The target is a Dinophyceae sequence of RPB7, a subunit of DNA-directed RNA polymerase II: MFFYLELYNYLLVKPEHCGPGYHEHLQDQLRQKVEGTVQDKAGLVITVAECEAIDKGKLHEGTGLIMVPMRYKALVLNLFKNEVLDAEVTEVNKLGFFCEVGPARIFVSKTLVPEGWSYSEVEVSGAASFVSPDGSATIRRDSAVRVKLVATKQDNDRLQAIGTTKGEFLGPFERA

The starting design is a 65-residue minibinder: MSEEEYERVHAEAFEALIERFEEVVAGRMSYEEWREFARDIIKELARAEREWLRERRRRRRRRRR

Nothing here has been made or measured; all structures and binding effects are computed.

The binder lays two helices across the target's strands. Its F14, L17, I18, F21, W34 and I42 cover a hydrophobic patch around target F2, Y4 and L75. The end of helix 1 and the connecting loop meet target R175 and A176, while helix 2 forms salt bridges with target E35, E50 and K73.

## Mutant 1

The mutations are F14->M, A26->L and Y31->R. Binder F14 rests on target F2, F3, Y4 and L75, A26 grazes target R175, and Y31 covers target G102 and P103. With these changes, predicted binding drops sharply.

M14 keeps only target F2, L26 leans on target R175, and the new arginine pairs with target E100. That salt bridge may be a poor substitute for a ring lying on the glycine-proline loop, though no mutation is isolated. The starting design stays.

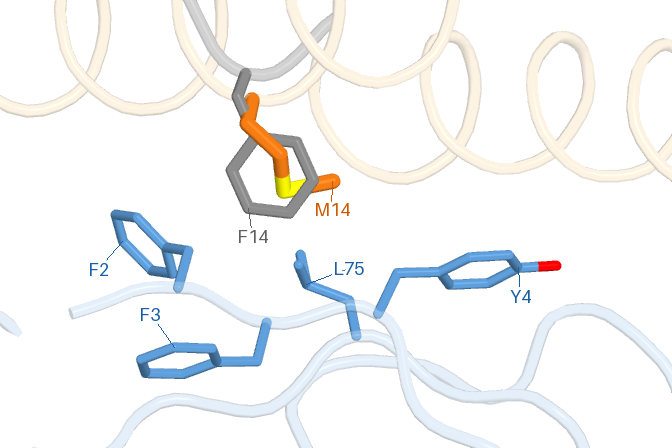
F14->M near target F2, F3, Y4 and L75, with the old side chain gray, the new one orange and target residues blue. Dashes in these pictures mark polar contacts in a single prediction; the discussion ignores those that don't recur across predictions.

## Mutant 2

Y31->N replaces the ring on target G102 and P103, and A46->H enlarges a side chain against target E50. The pair probably leaves the binder holding far less tightly.

The mutant cannot be placed reliably on the target, so contacts offer no explanation. Lost ring packing or crowding by histidine are both possible. Neither mutation is kept.

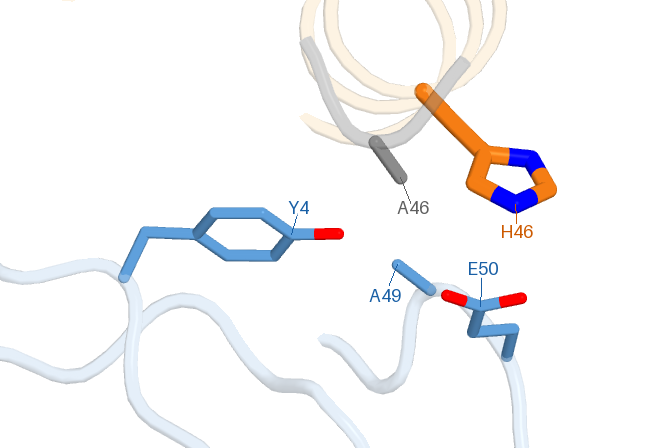
A46->H beside target Y4, A49 and E50.

## Mutant 3

F21->L comes with L45->F. Binder F21 sits among target M1, F2, V101 and G102, and L45 touches target Y4. In predicted binding, this mutant is inferior to the starting design and is set aside.

L21 reaches only target F2, while F45 stays on target Y4. Leucine likely cannot span the site that the broad ring fills.

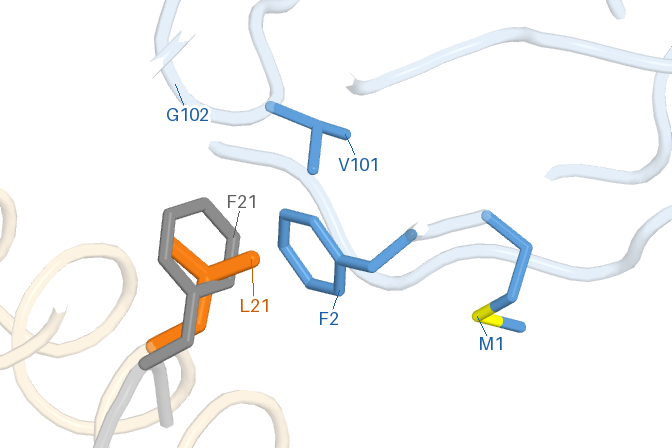
F21->L among target M1, F2, V101 and G102.

## Mutant 4

V24->K changes a valine that just brushes target E88. This variant is predicted to bind less strongly, so valine stays.

K24 forms a salt bridge with target E88, but binder F21 loses target M1. An exposed charge pair, competing with water, may gain too little to offset disturbed packing.

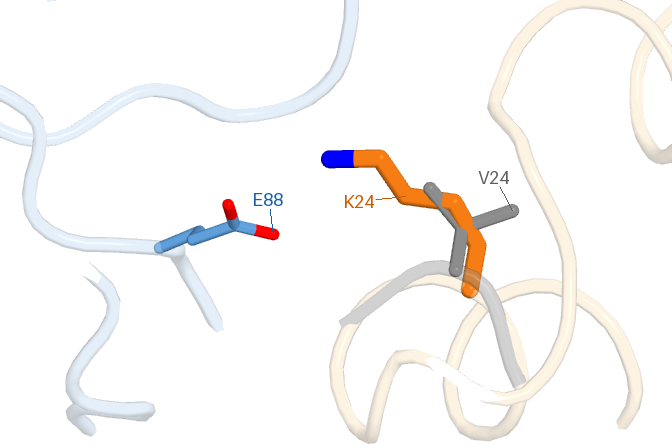
V24->K next to target E88.

## Mutant 5

This mutant combines F14->M, I18->S and E22->Q. Binder F14 contacts target F2, F3, Y4 and L75, I18 lies on target F2, and E22 has no lasting partner. For modelled binding, the combination is beneficial, and it becomes the best design so far.

M14 holds only target F2, which S18 scarcely reaches. Q22 grazes target D86, and binder A26 gains a backbone hydrogen bond to target R175. Thinner packing does not explain the gain; removing a negative charge near target D86 might. F14->M also appears in mutant 1, so suspicion there falls more on its companions.

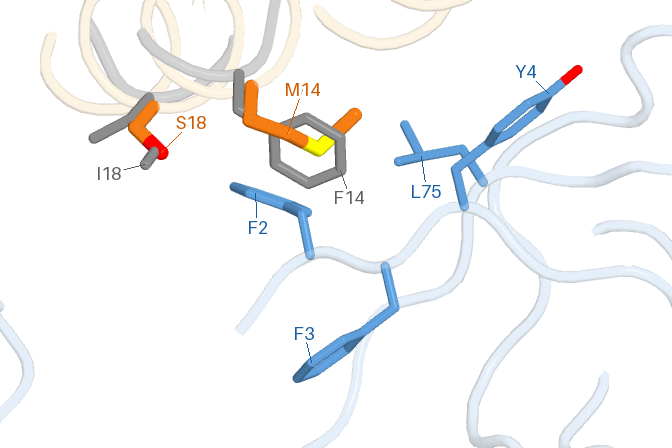
F14->M and I18->S with target F2, F3, Y4 and L75.

## Mutant 6

Next are V25->A, G27->E and Y31->I. Binder V25 touches target D86 and A87 and makes a backbone hydrogen bond to target R175. G27 skims target E88 and R175, and Y31 covers target G102 and P103. The predicted direction for binding is downward, and none is kept.

A25 preserves valine's contacts. E27 pairs with target R175 but approaches the like charge of target E88, and I31 misses target P103. Binder A26 also loses its hydrogen bond. Repulsion and reduced loop coverage could both contribute.

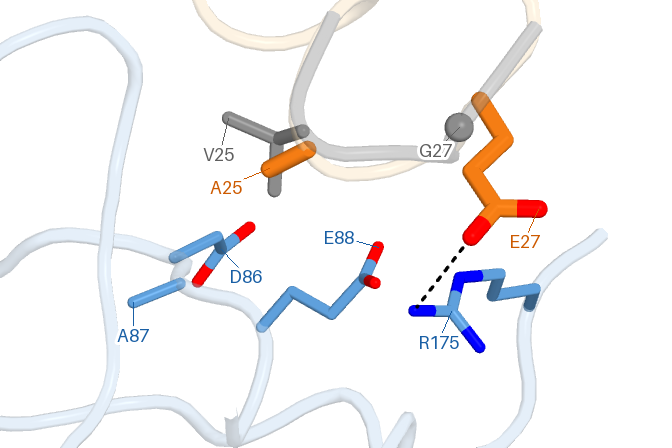
V25->A and G27->E near target D86, A87, E88 and R175.

## Mutant 7

V9->I and E36->A alter binder residues with no persistent target contact. If you make both, predicted binding stays about where it is.

Neither replacement engages the target, which likely explains the indifference. The best design so far is unchanged.

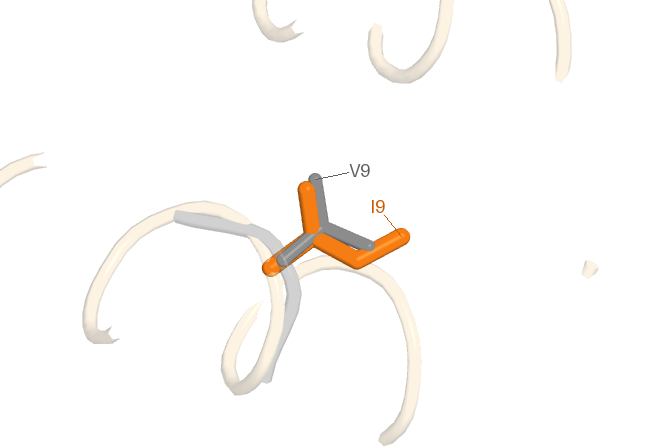
V9->I, with no target residue close enough to show.

## Mutant 8

L17->I reshapes a side chain resting on target L75. It is expected to leave the binder gripping more tightly, and it is carried forward.

I17 reaches target F2 as well as L75. Binder M14 gains target F3, W34 gains target L75, and R39 regains target T47. The two side chains are the same size, so branching nearer the backbone presumably improves the fit across this patch.

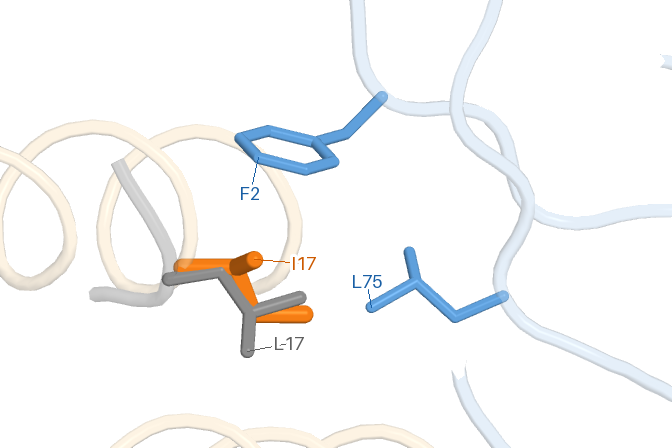
L17->I against target F2 and L75.

## Mutant 9

The mutations are S18->D, F21->A and R50->M. Binder S18 grazes target F2, F21 fills the site between target M1, F2, V101 and G102, and R50 pairs with target E50. In modelled binding, the mutant falls below the best design so far and is dropped.

D18 only skims target M1 and F2, A21 retains just target F2, and M50 has no steady partner. Losing the ring and the salt bridge probably both cost something.

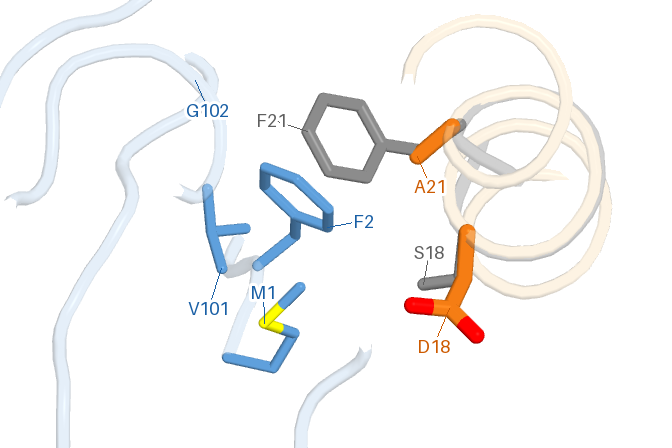
F21->A and S18->D with target M1, F2, V101 and G102.

## Mutant 10

Y6->F is paired with K43->Q. Binder Y6 lightly touches target Y4, while K43 lies on target A49, close to the positive charge of target R31. This variant is predicted to bind more strongly, and both mutations are kept.

F6 makes no stable contact. Q43 still rests on target A49, without the like-charge encounter. Relief of repulsion is the likelier cause, although the two mutations are not separated.

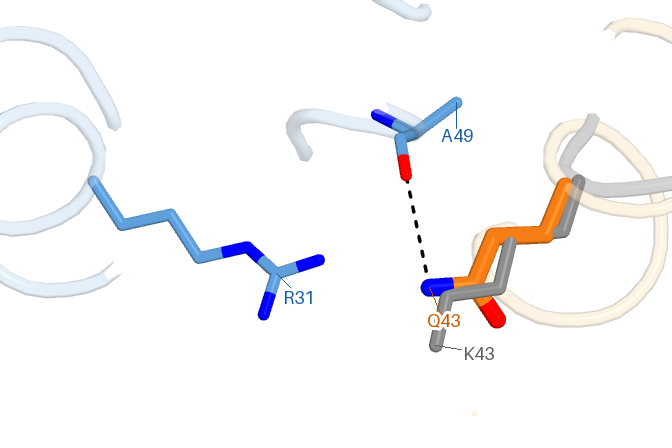
K43->Q near target R31 and A49.

## Mutant 11

Here I17->F joins R28->E and R50->Y. Binder I17 contacts target F2 and L75, R28 hydrogen-bonds to the backbone of target A176, and R50 pairs with target E50. For predicted binding, the set is highly detrimental and is discarded.

E28 and Y50 both lose hold of the target. F17 keeps its partners, but binder M14 and W34 come off target L75. The bulky ring may displace its neighbors, compounding the loss of polar anchors.

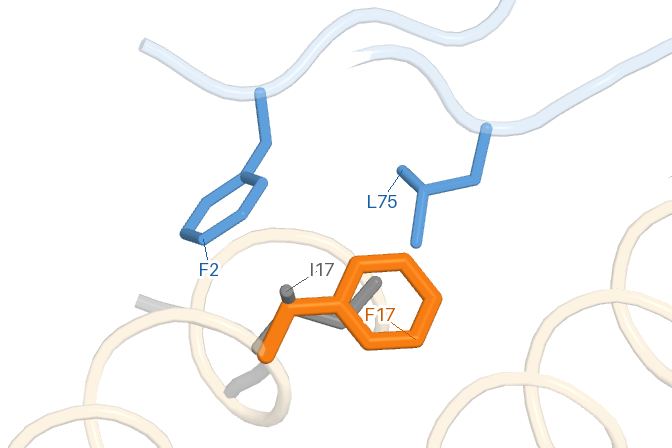
I17->F beside target F2 and L75.

## Mutant 12

This mutant carries Q22->H, A26->E and L45->N. Binder Q22 brushes target D86, A26 touches target R175, and L45 lies against target Y4. Computed binding heads steeply downward, so none is adopted.

H22 gains a hydrogen bond to target D86, and E26 stays on target R175. N45 leaves target Y4, and binder E49 loses its hydrogen bond to that tyrosine. Uncovering the tyrosine is a plausible cause, though the other mutations may contribute.

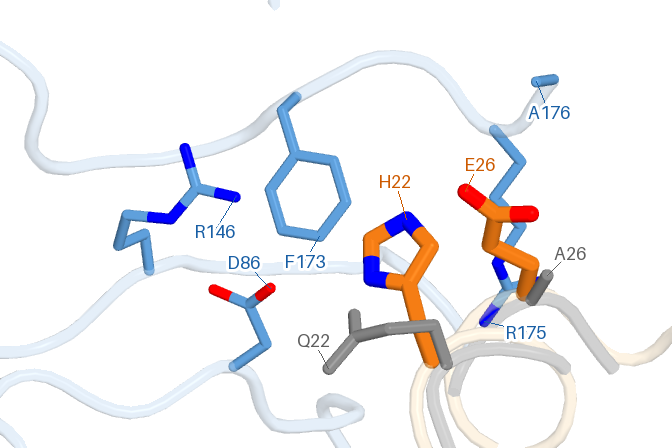
A26->E and Q22->H near target D86, R146, F173, R175 and A176.

## Mutant 13

V9->I now appears alone, at a valine with no regular target contact. With this mutation, expected binding stays roughly level.

I9 also remains off the interface, consistent with mutant 7. Valine is retained.

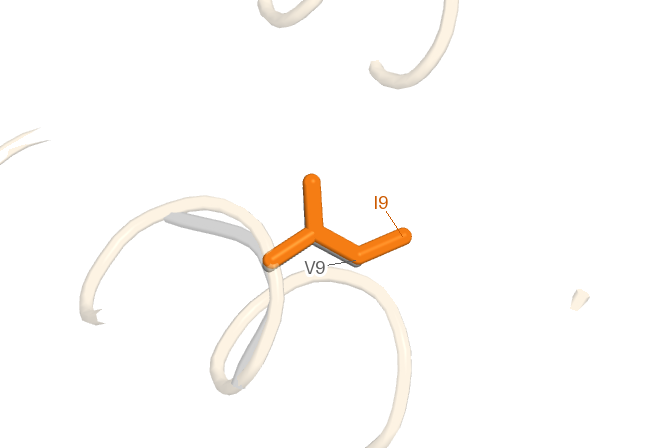
V9->I, with no target residue within drawing range.

## Mutant 14

F21->A removes the ring among target M1, F2, V101 and G102, while V24->N changes a residue grazing target E88. Together they are predicted to loosen binding and are not kept.

A21 touches only target F2, which binder M14 loses while gaining target Y4. N24 remains marginal. As in mutants 3 and 9, shrinking F21 is the likely problem, though it is never changed alone.

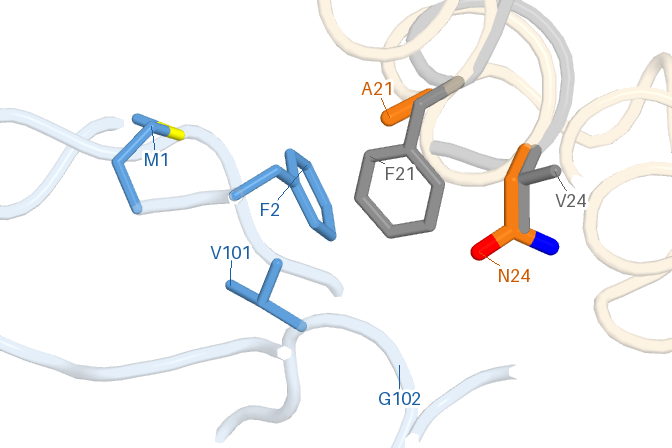
F21->A and V24->N with target M1, F2, V101 and G102.

## Mutant 15

Q22->A shortens a side chain in glancing contact with target D86. In predicted binding, the mutant is about on par with the best design so far, and Q22 stays.

A22 has no steady partner, suggesting that glutamine's contact matters little. Any benefit at this position in mutant 5 more likely comes from removing the charge.

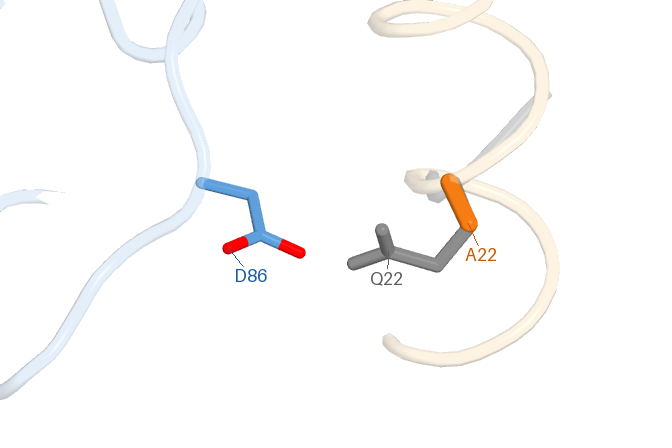
Q22->A beside target D86.

## The final design and what the target favors

The best design overall is mutant 10, carrying Y6->F, F14->M, L17->I, I18->S, E22->Q and K43->Q. It has a confidently modelled interface and is predicted to bind far better than the start.

Its sequence is: MSEEEFERVHAEAMEAISERFQEVVAGRMSYEEWREFARDIIQELARAEREWLRERRRRRRRRRR

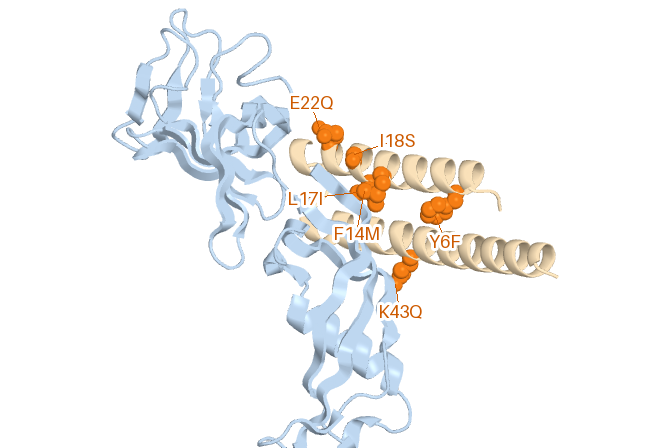
The final complex, with the target pale blue, the binder pale orange and side chains that differ from the start as orange spheres.

The predictions favor well-fitted hydrophobic cover over target F2, Y4 and L75. On the binder, that means isoleucine at 17, the only gain traced to a single mutation, an aromatic ring at 21 and leucine at 45, supported by M14, W34 and I42. They also favor keeping binder Y31 on target G102 and P103.

Around this core, the preferred designs keep binder R28 on the backbone of target A176 and binder R50 on target E50, with neutral side chains at binder 22 and 43. Salt bridges from binder R35 and R39 to target E35, and from binder E49 to target K73, persist but are not probed. Binder positions 9 and 36 tolerate the changes tried.

The predictions argue against shrinking binder F21, replacing Y31, putting a small polar residue at 45 or bringing like charges together, although most of that evidence comes from combined mutations. They also give no reward for a new salt bridge or hydrogen bond in mutants that give up packing at F21, Y31 or L45.